The target was a carboxypeptidase regulatory-like domain-containing protein from Clostridium.

Target sequence: MKNYNYKSYFKEVIIRGKVCYENGYPVQNAVVFLEAYFPYKNRSNQIKYHKKFCGYTTTDYNGEFYCFIYDIRYYYKIKVFNNKLNKFKNLSYRICLN

Starting minibinder sequence: SEGQFKNFKPQQRRDLRRFIRRRSELKERLRKSSDPKERARIQRQINRAWDEFMDLLKKGGATVIEIEIYVN

Co-folded model of the target and the binder:
């Protein structure tokens, strides 16, 4: 008789990122939110998603942050919120994920 | 908490703290519930609180970067 937990979908994946302005200056203390999206089909057989807030972190003095993903069945969104200082108001962001 | 959110304006910090408290309260109710319909309703309440907080951040002038991540 088989009686053990089967956790093939649960694997720790570390998402490492860095946020900076286009001039290279790090975006410090921005707030990084992680959302998970769970697919399902509605009554019209259309694929829709349930959204779930997973947690938050912040960027450090180098503009770096880490997110941990434990369920590889879903897709995720990272949302970075920042209030730009006046000297950076006209600069675009640049973000890298590893 | 206050040092961690140096970039946030005071109202944005208050909004975040309010959301965290509301989410914690709702998650405790979710942990205690075994009724699938009730659990779904509580999860929708969490999602609504989250969306309202996100809207408040945007109204407060915070810029947003969104990135989709697919894990195979």

All structures here were computer models, and every effect on binding was predicted from them rather than measured.

The first trial, G61->S in a binder loop, was predicted to be tolerated. Glycine had only grazed the target's N83, and serine found no consistent partner. Nearby, the binder's A62 lost its backbone hydrogen bond to N83, while its Q12 came to rest against the target's F81. These and other shifts brought no net benefit, so the starting design remained the current lead.

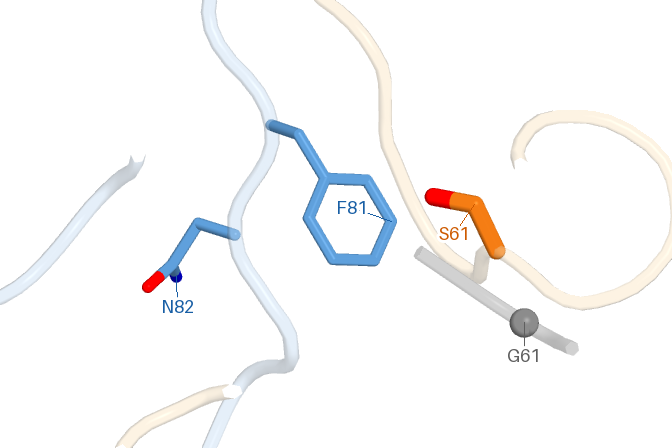
G61->S is shown near the target's F81 and N82, with the old residue in gray, the new one in orange and target residues in blue. The close-ups each come from a single predicted structure, whose polar contacts are dashed; the discussion ignores those that don't recur across predictions.

E68->P, in the binder's strand, was also predicted to be tolerated. Glutamate had lain against the target's K77, whereas proline leaned on the target's Y75. Proline often disrupts strands because it has no backbone NH to donate, but E68 had made no backbone hydrogen bond to the target, which may explain why it was accepted. The edit was not kept.

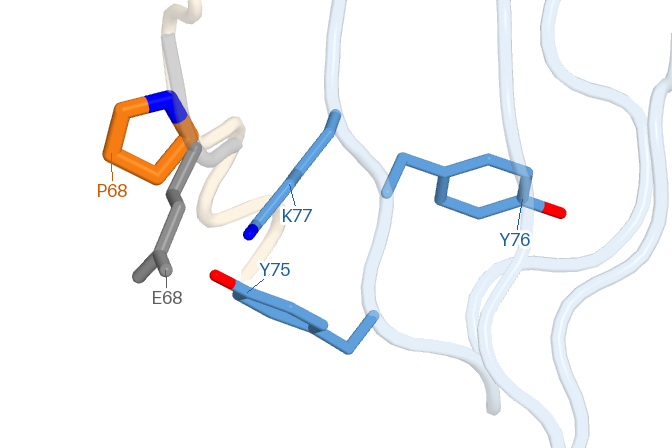
E68->P is shown beside the target's Y75, Y76 and K77.

One position along, I69->H came out as neutral in the prediction. The binder's isoleucine had nestled among the target's I15, Y76, I78 and L97. Histidine retained the packing with I15 alone, but preserved the backbone hydrogen bond to Y76. This suggested that strand pairing mattered more here than a fully hydrophobic side chain. The current lead kept its isoleucine.

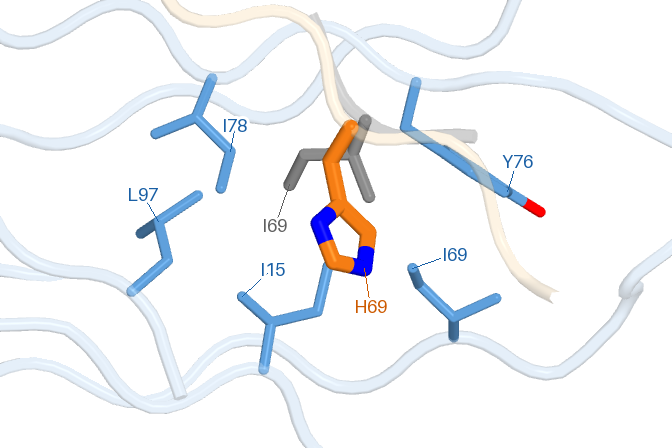
The binder's I69->H is shown with the target's I15, I69, Y76, I78 and L97.

The prediction for T63->V, at the other end of the strand, was that it would be tolerated. Valine has nearly the shape of threonine, with a methyl in place of the hydroxyl. It gave up the side-chain hydrogen bonds to the target's Y93 and N82 backbone, yet still touched Y93 and paired with N82 through its main chain. The hydroxyl therefore seemed dispensable, although removing it earned no place in the current lead.

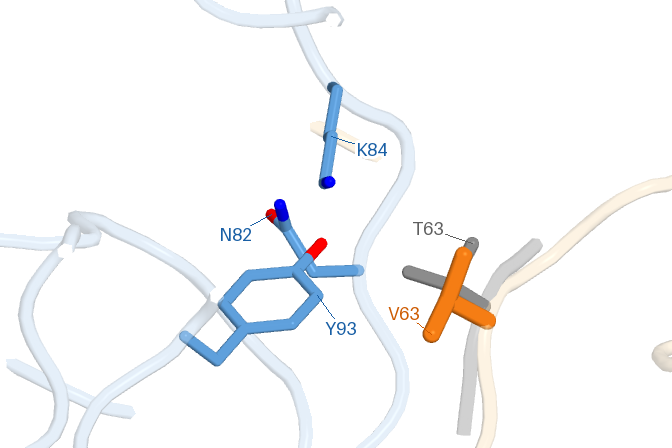
T63->V is shown with the target's N82, K84 and Y93.

E66->R, in the middle of the strand, was predicted to be severely damaging. Glutamate had rested against the target's K79, on a strand that also carries K77. With arginine, the binder could not be placed reliably, so there were no new contacts to interpret. A reasonable inference was that these lysines favored a negative neighbor, and the edit had supplied a positive one. It was rejected.

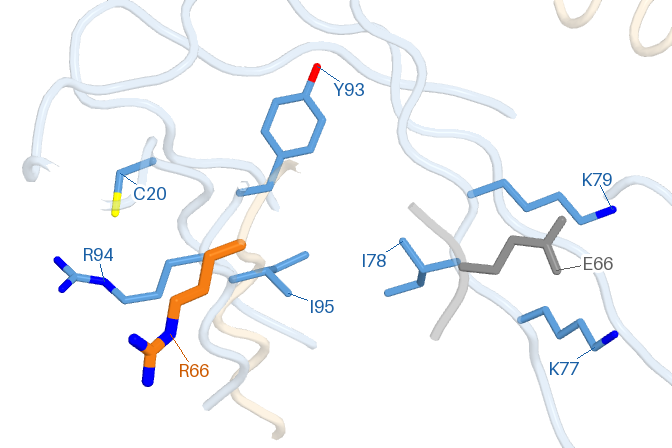
E66->R is laid onto the earlier design's pose, near the target's K77, I78, K79 and R94.

A second substitution at binder position 68, E68->I, was predicted to be tolerated. Isoleucine maintained the contact with the target's K77 and added one with its Y75. Branched side chains of this kind suit strands, but glutamate, proline and isoleucine had all fared alike, so the position appeared permissive. The current lead was unchanged.

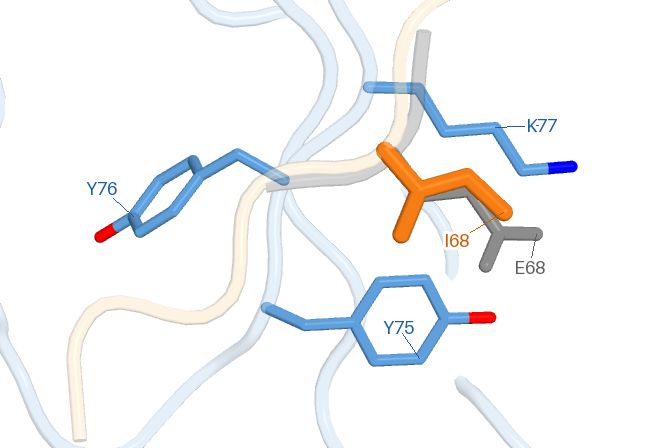
E68->I is shown beside the target's Y75, Y76 and K77.

In the binder's second helix, F53->N had an essentially neutral predicted effect. The phenylalanine ring had sat against the target's F33, which the smaller, polar asparagine hardly reached. Elsewhere, the binder's R23 gained a hydrogen bond to the backbone of the target's C54, and the binder's K58 met the target's F81. These gains may have offset the loss, but the edit was not carried forward.

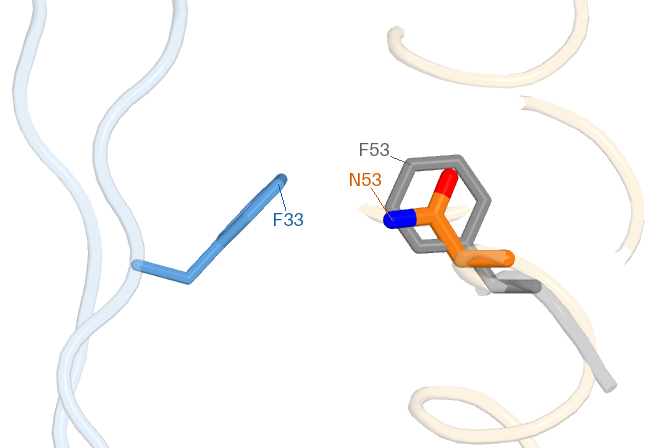
The binder's F53->N is shown next to the target's F33.

N7->K, in the binder's N-terminal loop, was predicted to be highly damaging. Asparagine had hydrogen-bonded to the target's N82 and to the backbone of its Q28 and N83, while also touching its N29. The lysine variant had no trustworthy bound arrangement. An amide can both donate and accept hydrogen bonds, whereas lysine's charged tip can only donate, so it probably could not sustain this network. Asparagine stayed.

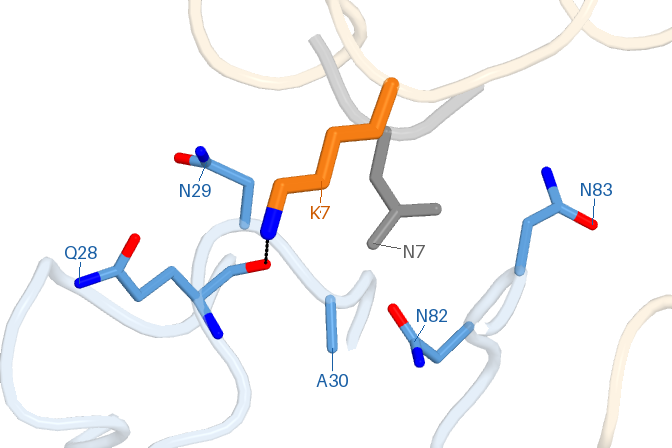
N7->K is shown among the target's Q28, N29, A30, N82 and N83.

Q12->R, in the first helix, was likewise predicted to be very damaging. Glutamine had formed a hydrogen bond with the target's N83. The arginine variant was modelled in a different pose, where it made a salt bridge with the target's E12. The longer, charged side chain may have fitted the original site poorly, and an attractive new contact did not make a better interface overall. The edit was dropped.

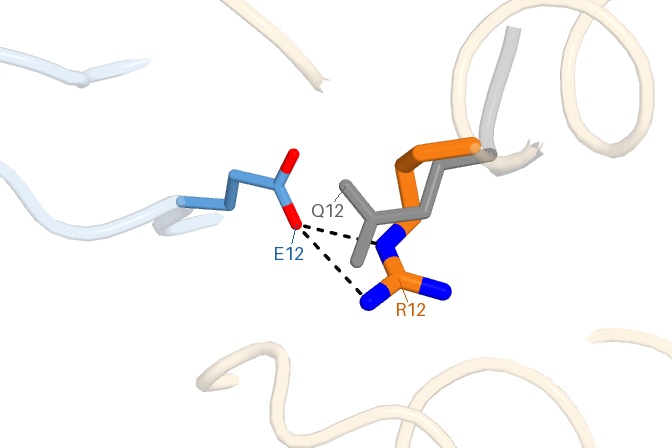
The binder's Q12->R is shown with the target's E12, with the old binder laid onto the new pose.

Back on the strand, I65->A was predicted to be advantageous. Isoleucine had pressed against the target's V80, Y93 and I95. Alanine still touched Y93 and I95 and kept the backbone hydrogen bond with V80. Meanwhile, the binder's K58 and T63 gained packing against the target's F81 and K84, respectively. The smaller side chain may have let the neighboring parts of the binder settle more comfortably. This variant became the current lead.

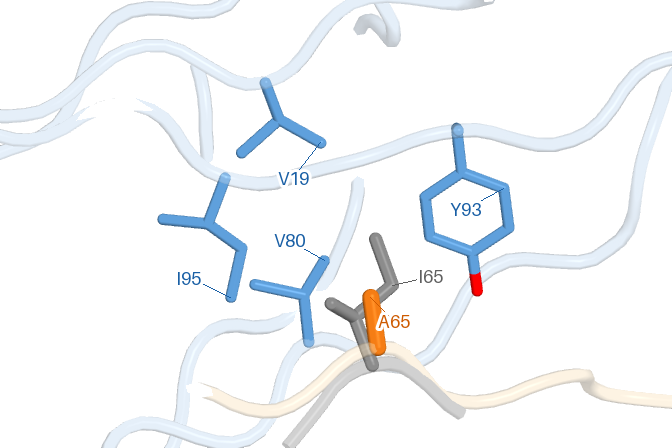
I65->A is shown with the target's V19, V80, Y93 and I95.

On that background, the prediction for I67->P was damaging. Isoleucine had paired with the backbone of the target's I78 and contacted its I95 and L97. Proline retained only the I95 contact, and the binder's A65 lost its own hold on I95. Unlike binder position 68, this position hydrogen-bonded to the target through its main chain, so proline's missing NH was the likely problem. The edit was discarded.

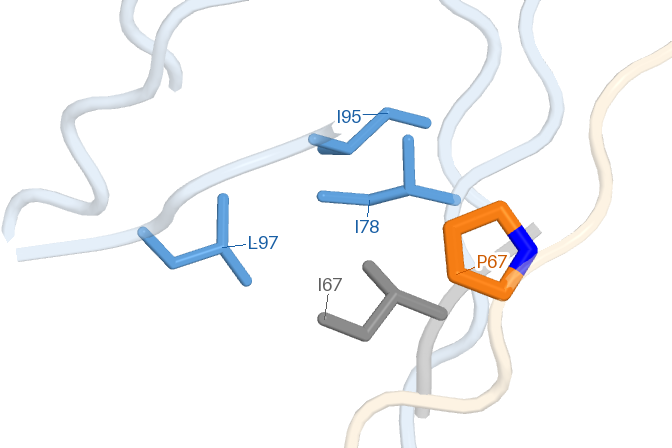
I67->P is shown with the target's I78, I95 and L97.

N7->Q was predicted to be an advantageous edit. In the current lead, asparagine had bonded to the target's N82 and N83, but its side chain no longer reached the backbone of the target's Q28 and N83. Glutamine made those bonds, preserved the existing ones and added packing against N82. Its extra methylene apparently gave the same amide chemistry a better reach. Although some contacts elsewhere lapsed, including the bond from the binder's Q12 to N83, Q7 joined A65 in the current lead.

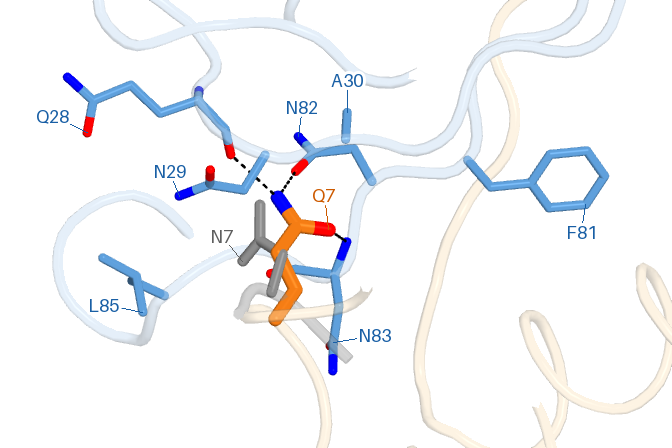
N7->Q is shown with target residues including Q28, N29, N82 and N83.

Next door, K6->E was predicted to be strongly damaging. Lysine had lain along the target's N29, whereas glutamate made no lasting contact, and the binder's Q7 and F8 both lost packing against the target's N83. Lysine had formed no salt bridge with the target, so the contacts offered no simple charge explanation. The edit may instead have unsettled the loop as a whole, and it was not retained.

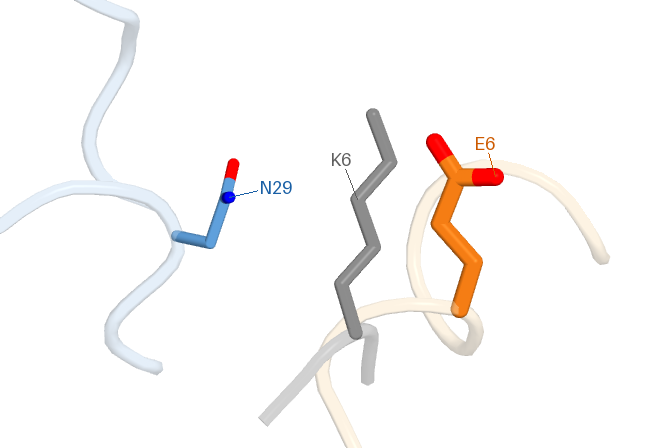
K6->E is shown beside the target's N29.

The trial of E66->M gave a severely damaging prediction. In the current lead, glutamate formed a salt bridge with the target's K77 and lay against its K79. Methionine touched both lysines but could not pair with their charge, and the binder's Q7 also lost part of its hold on the target's N83. Since even an uncharged replacement fared badly, the negative charge itself seemed important. Glutamate remained.

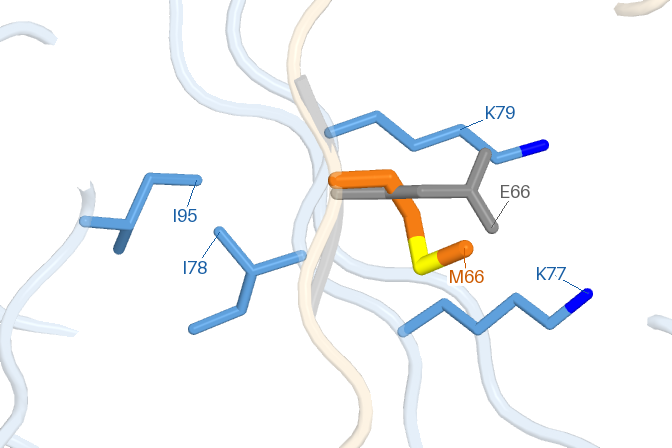
E66->M is shown with the target's K77, I78, K79 and I95.

E66->L, too, was predicted to be highly damaging. Leucine contacted the target's K77 and K79 without replacing the salt bridge, and the binder's Q7 lost hydrogen bonds to the target's N82 and N83. Arginine, methionine and leucine differ in shape and polarity, but all removed the carboxylate, making that loss the simplest shared explanation. The current lead stood.

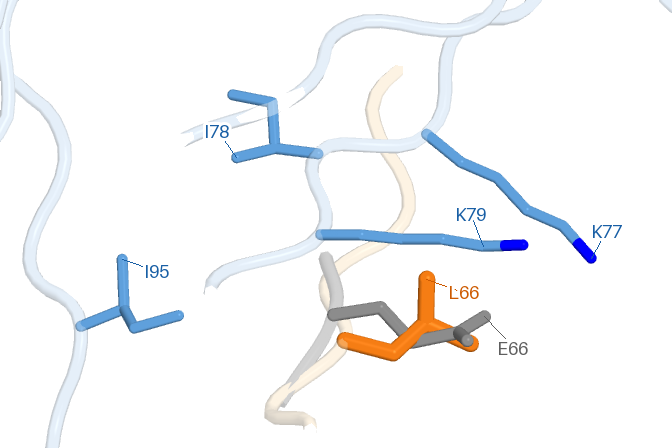
E66->L is shown with the target's K77, I78, K79 and I95.

Near the binder's N-terminus, Q4->L was predicted to be damaging. Glutamine had only skimmed the target's Y56, and leucine had similarly marginal contact with its T58, so the direct contacts did not explain the result. The cost may have been indirect, since the binder's F8 and G60 both lost interactions with the target's N83. The edit was set aside.

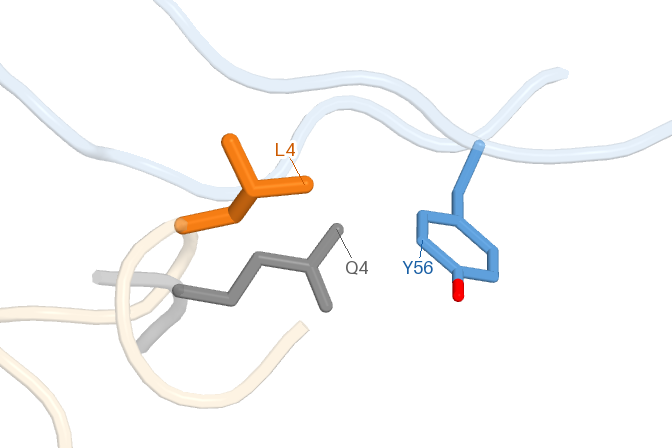
Q4->L is shown near the target's Y56.

The prediction also marked F5->M as damaging. The phenylalanine ring had covered the target's V31 and Y56, whereas methionine left that patch and merely brushed its N29. The binder's Q7 also lost some of its contacts with the target's N82 and N83. A flat, rigid ring probably anchored this loop better than a flexible chain could, and the current lead kept F5.

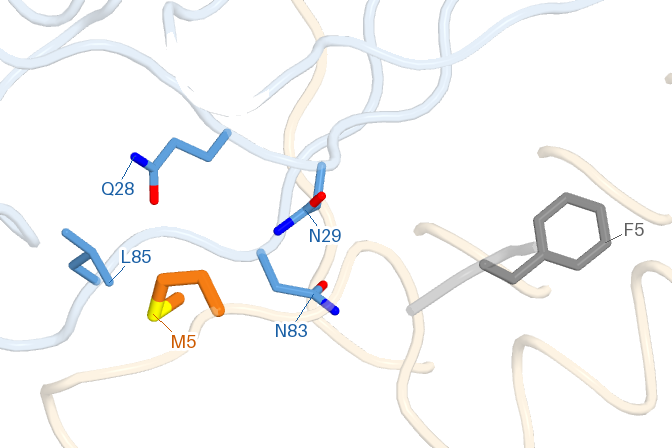
F5->M is shown with the target's Q28, N29, N83 and L85, with the old binder laid onto the new pose.

Shortening a strand side chain with I67->V was predicted to be tolerated. Like isoleucine, valine paired with the backbone of the target's I78 and contacted its I95 and L97. Taken with the proline result, this suggested that the position could spare a carbon as long as its backbone bonding and hydrophobic packing survived. With nothing gained, the edit was not adopted.

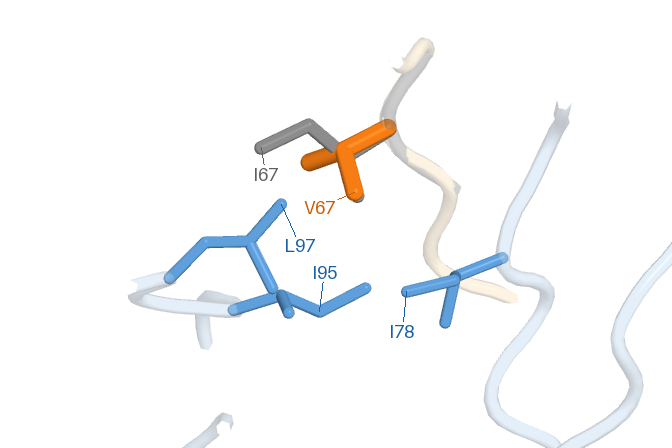
I67->V is shown with the target's I78, I95 and L97.

W50->A, in the second helix, was predicted to be advantageous. Tryptophan had spread over the target's F33, F53, G55 and Y56, and of these alanine touched only F53. However, the binder's F19 regained contact with that same ring, its Q12 recovered the hydrogen bond to the target's N83, and its F8 met the target's A30. Other contacts were lost, and the F19 and Q12 contacts had also returned in damaging variants, so the explanation remained uncertain. The bulky indole may have hindered the seating of the helices. The edit entered the current lead.

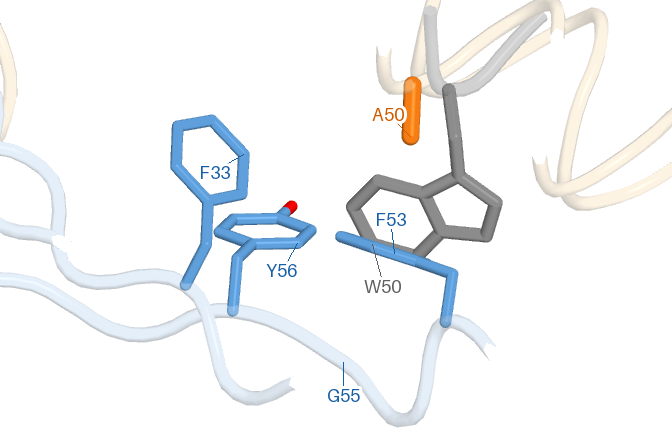
W50->A is shown against the target's F33, F53, G55 and Y56.

The best design overall combined I65->A, N7->Q and W50->A. It was predicted to be far better than the starting design, and its interface was modelled with confidence.

Final minibinder sequence: SEGQFKQFKPQQRRDLRRFIRRRSELKERLRKSSDPKERARIQRQINRAADEFMDLLKKGGATVAEIEIYVN

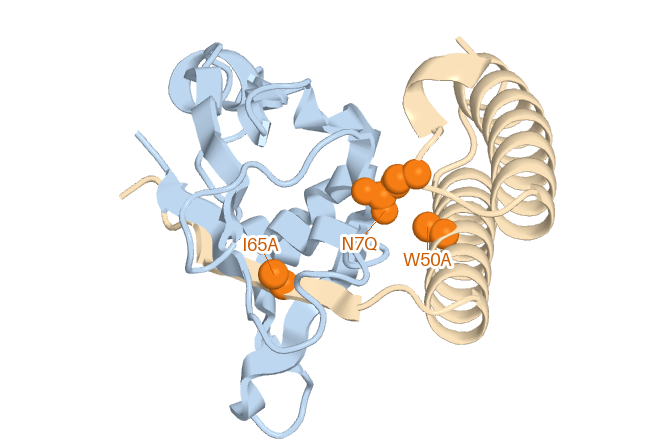
The final complex is shown with the target in pale blue, the binder in pale orange and the side chains that differ from the start as orange spheres.

Against this target, the predictions favored a binder strand whose positions 63, 65, 67 and 69 paired with the backbone of the target's N82, V80, I78 and Y76. Along that strand, they preferred a small alanine at 65, a branched hydrophobic residue at 67 and, above all, glutamate at 66 facing the target's K77 and K79. In the binder's N-terminal loop, they favored an aromatic ring at 5 against the target's V31, lysine at 6 beside its N29, and an amide at 7, preferably glutamine, to bond with its Q28, N82 and N83. The binder's helices covered the target's aromatic F33, F53, Y56 and F81, and did better with alanine than tryptophan at 50.

Binder positions 53, 61, 63, 68 and 69 accepted the substitutions tried without improving. The predictions argued against removing the negative charge at 66, placing proline at 67, reversing the charge at 6, or exchanging the amides at 7 and 12 for positive side chains. They also disfavored leucine at 4 and methionine at 5. Overall, they favored intact backbone pairing and well-matched polar groups over side-chain bulk.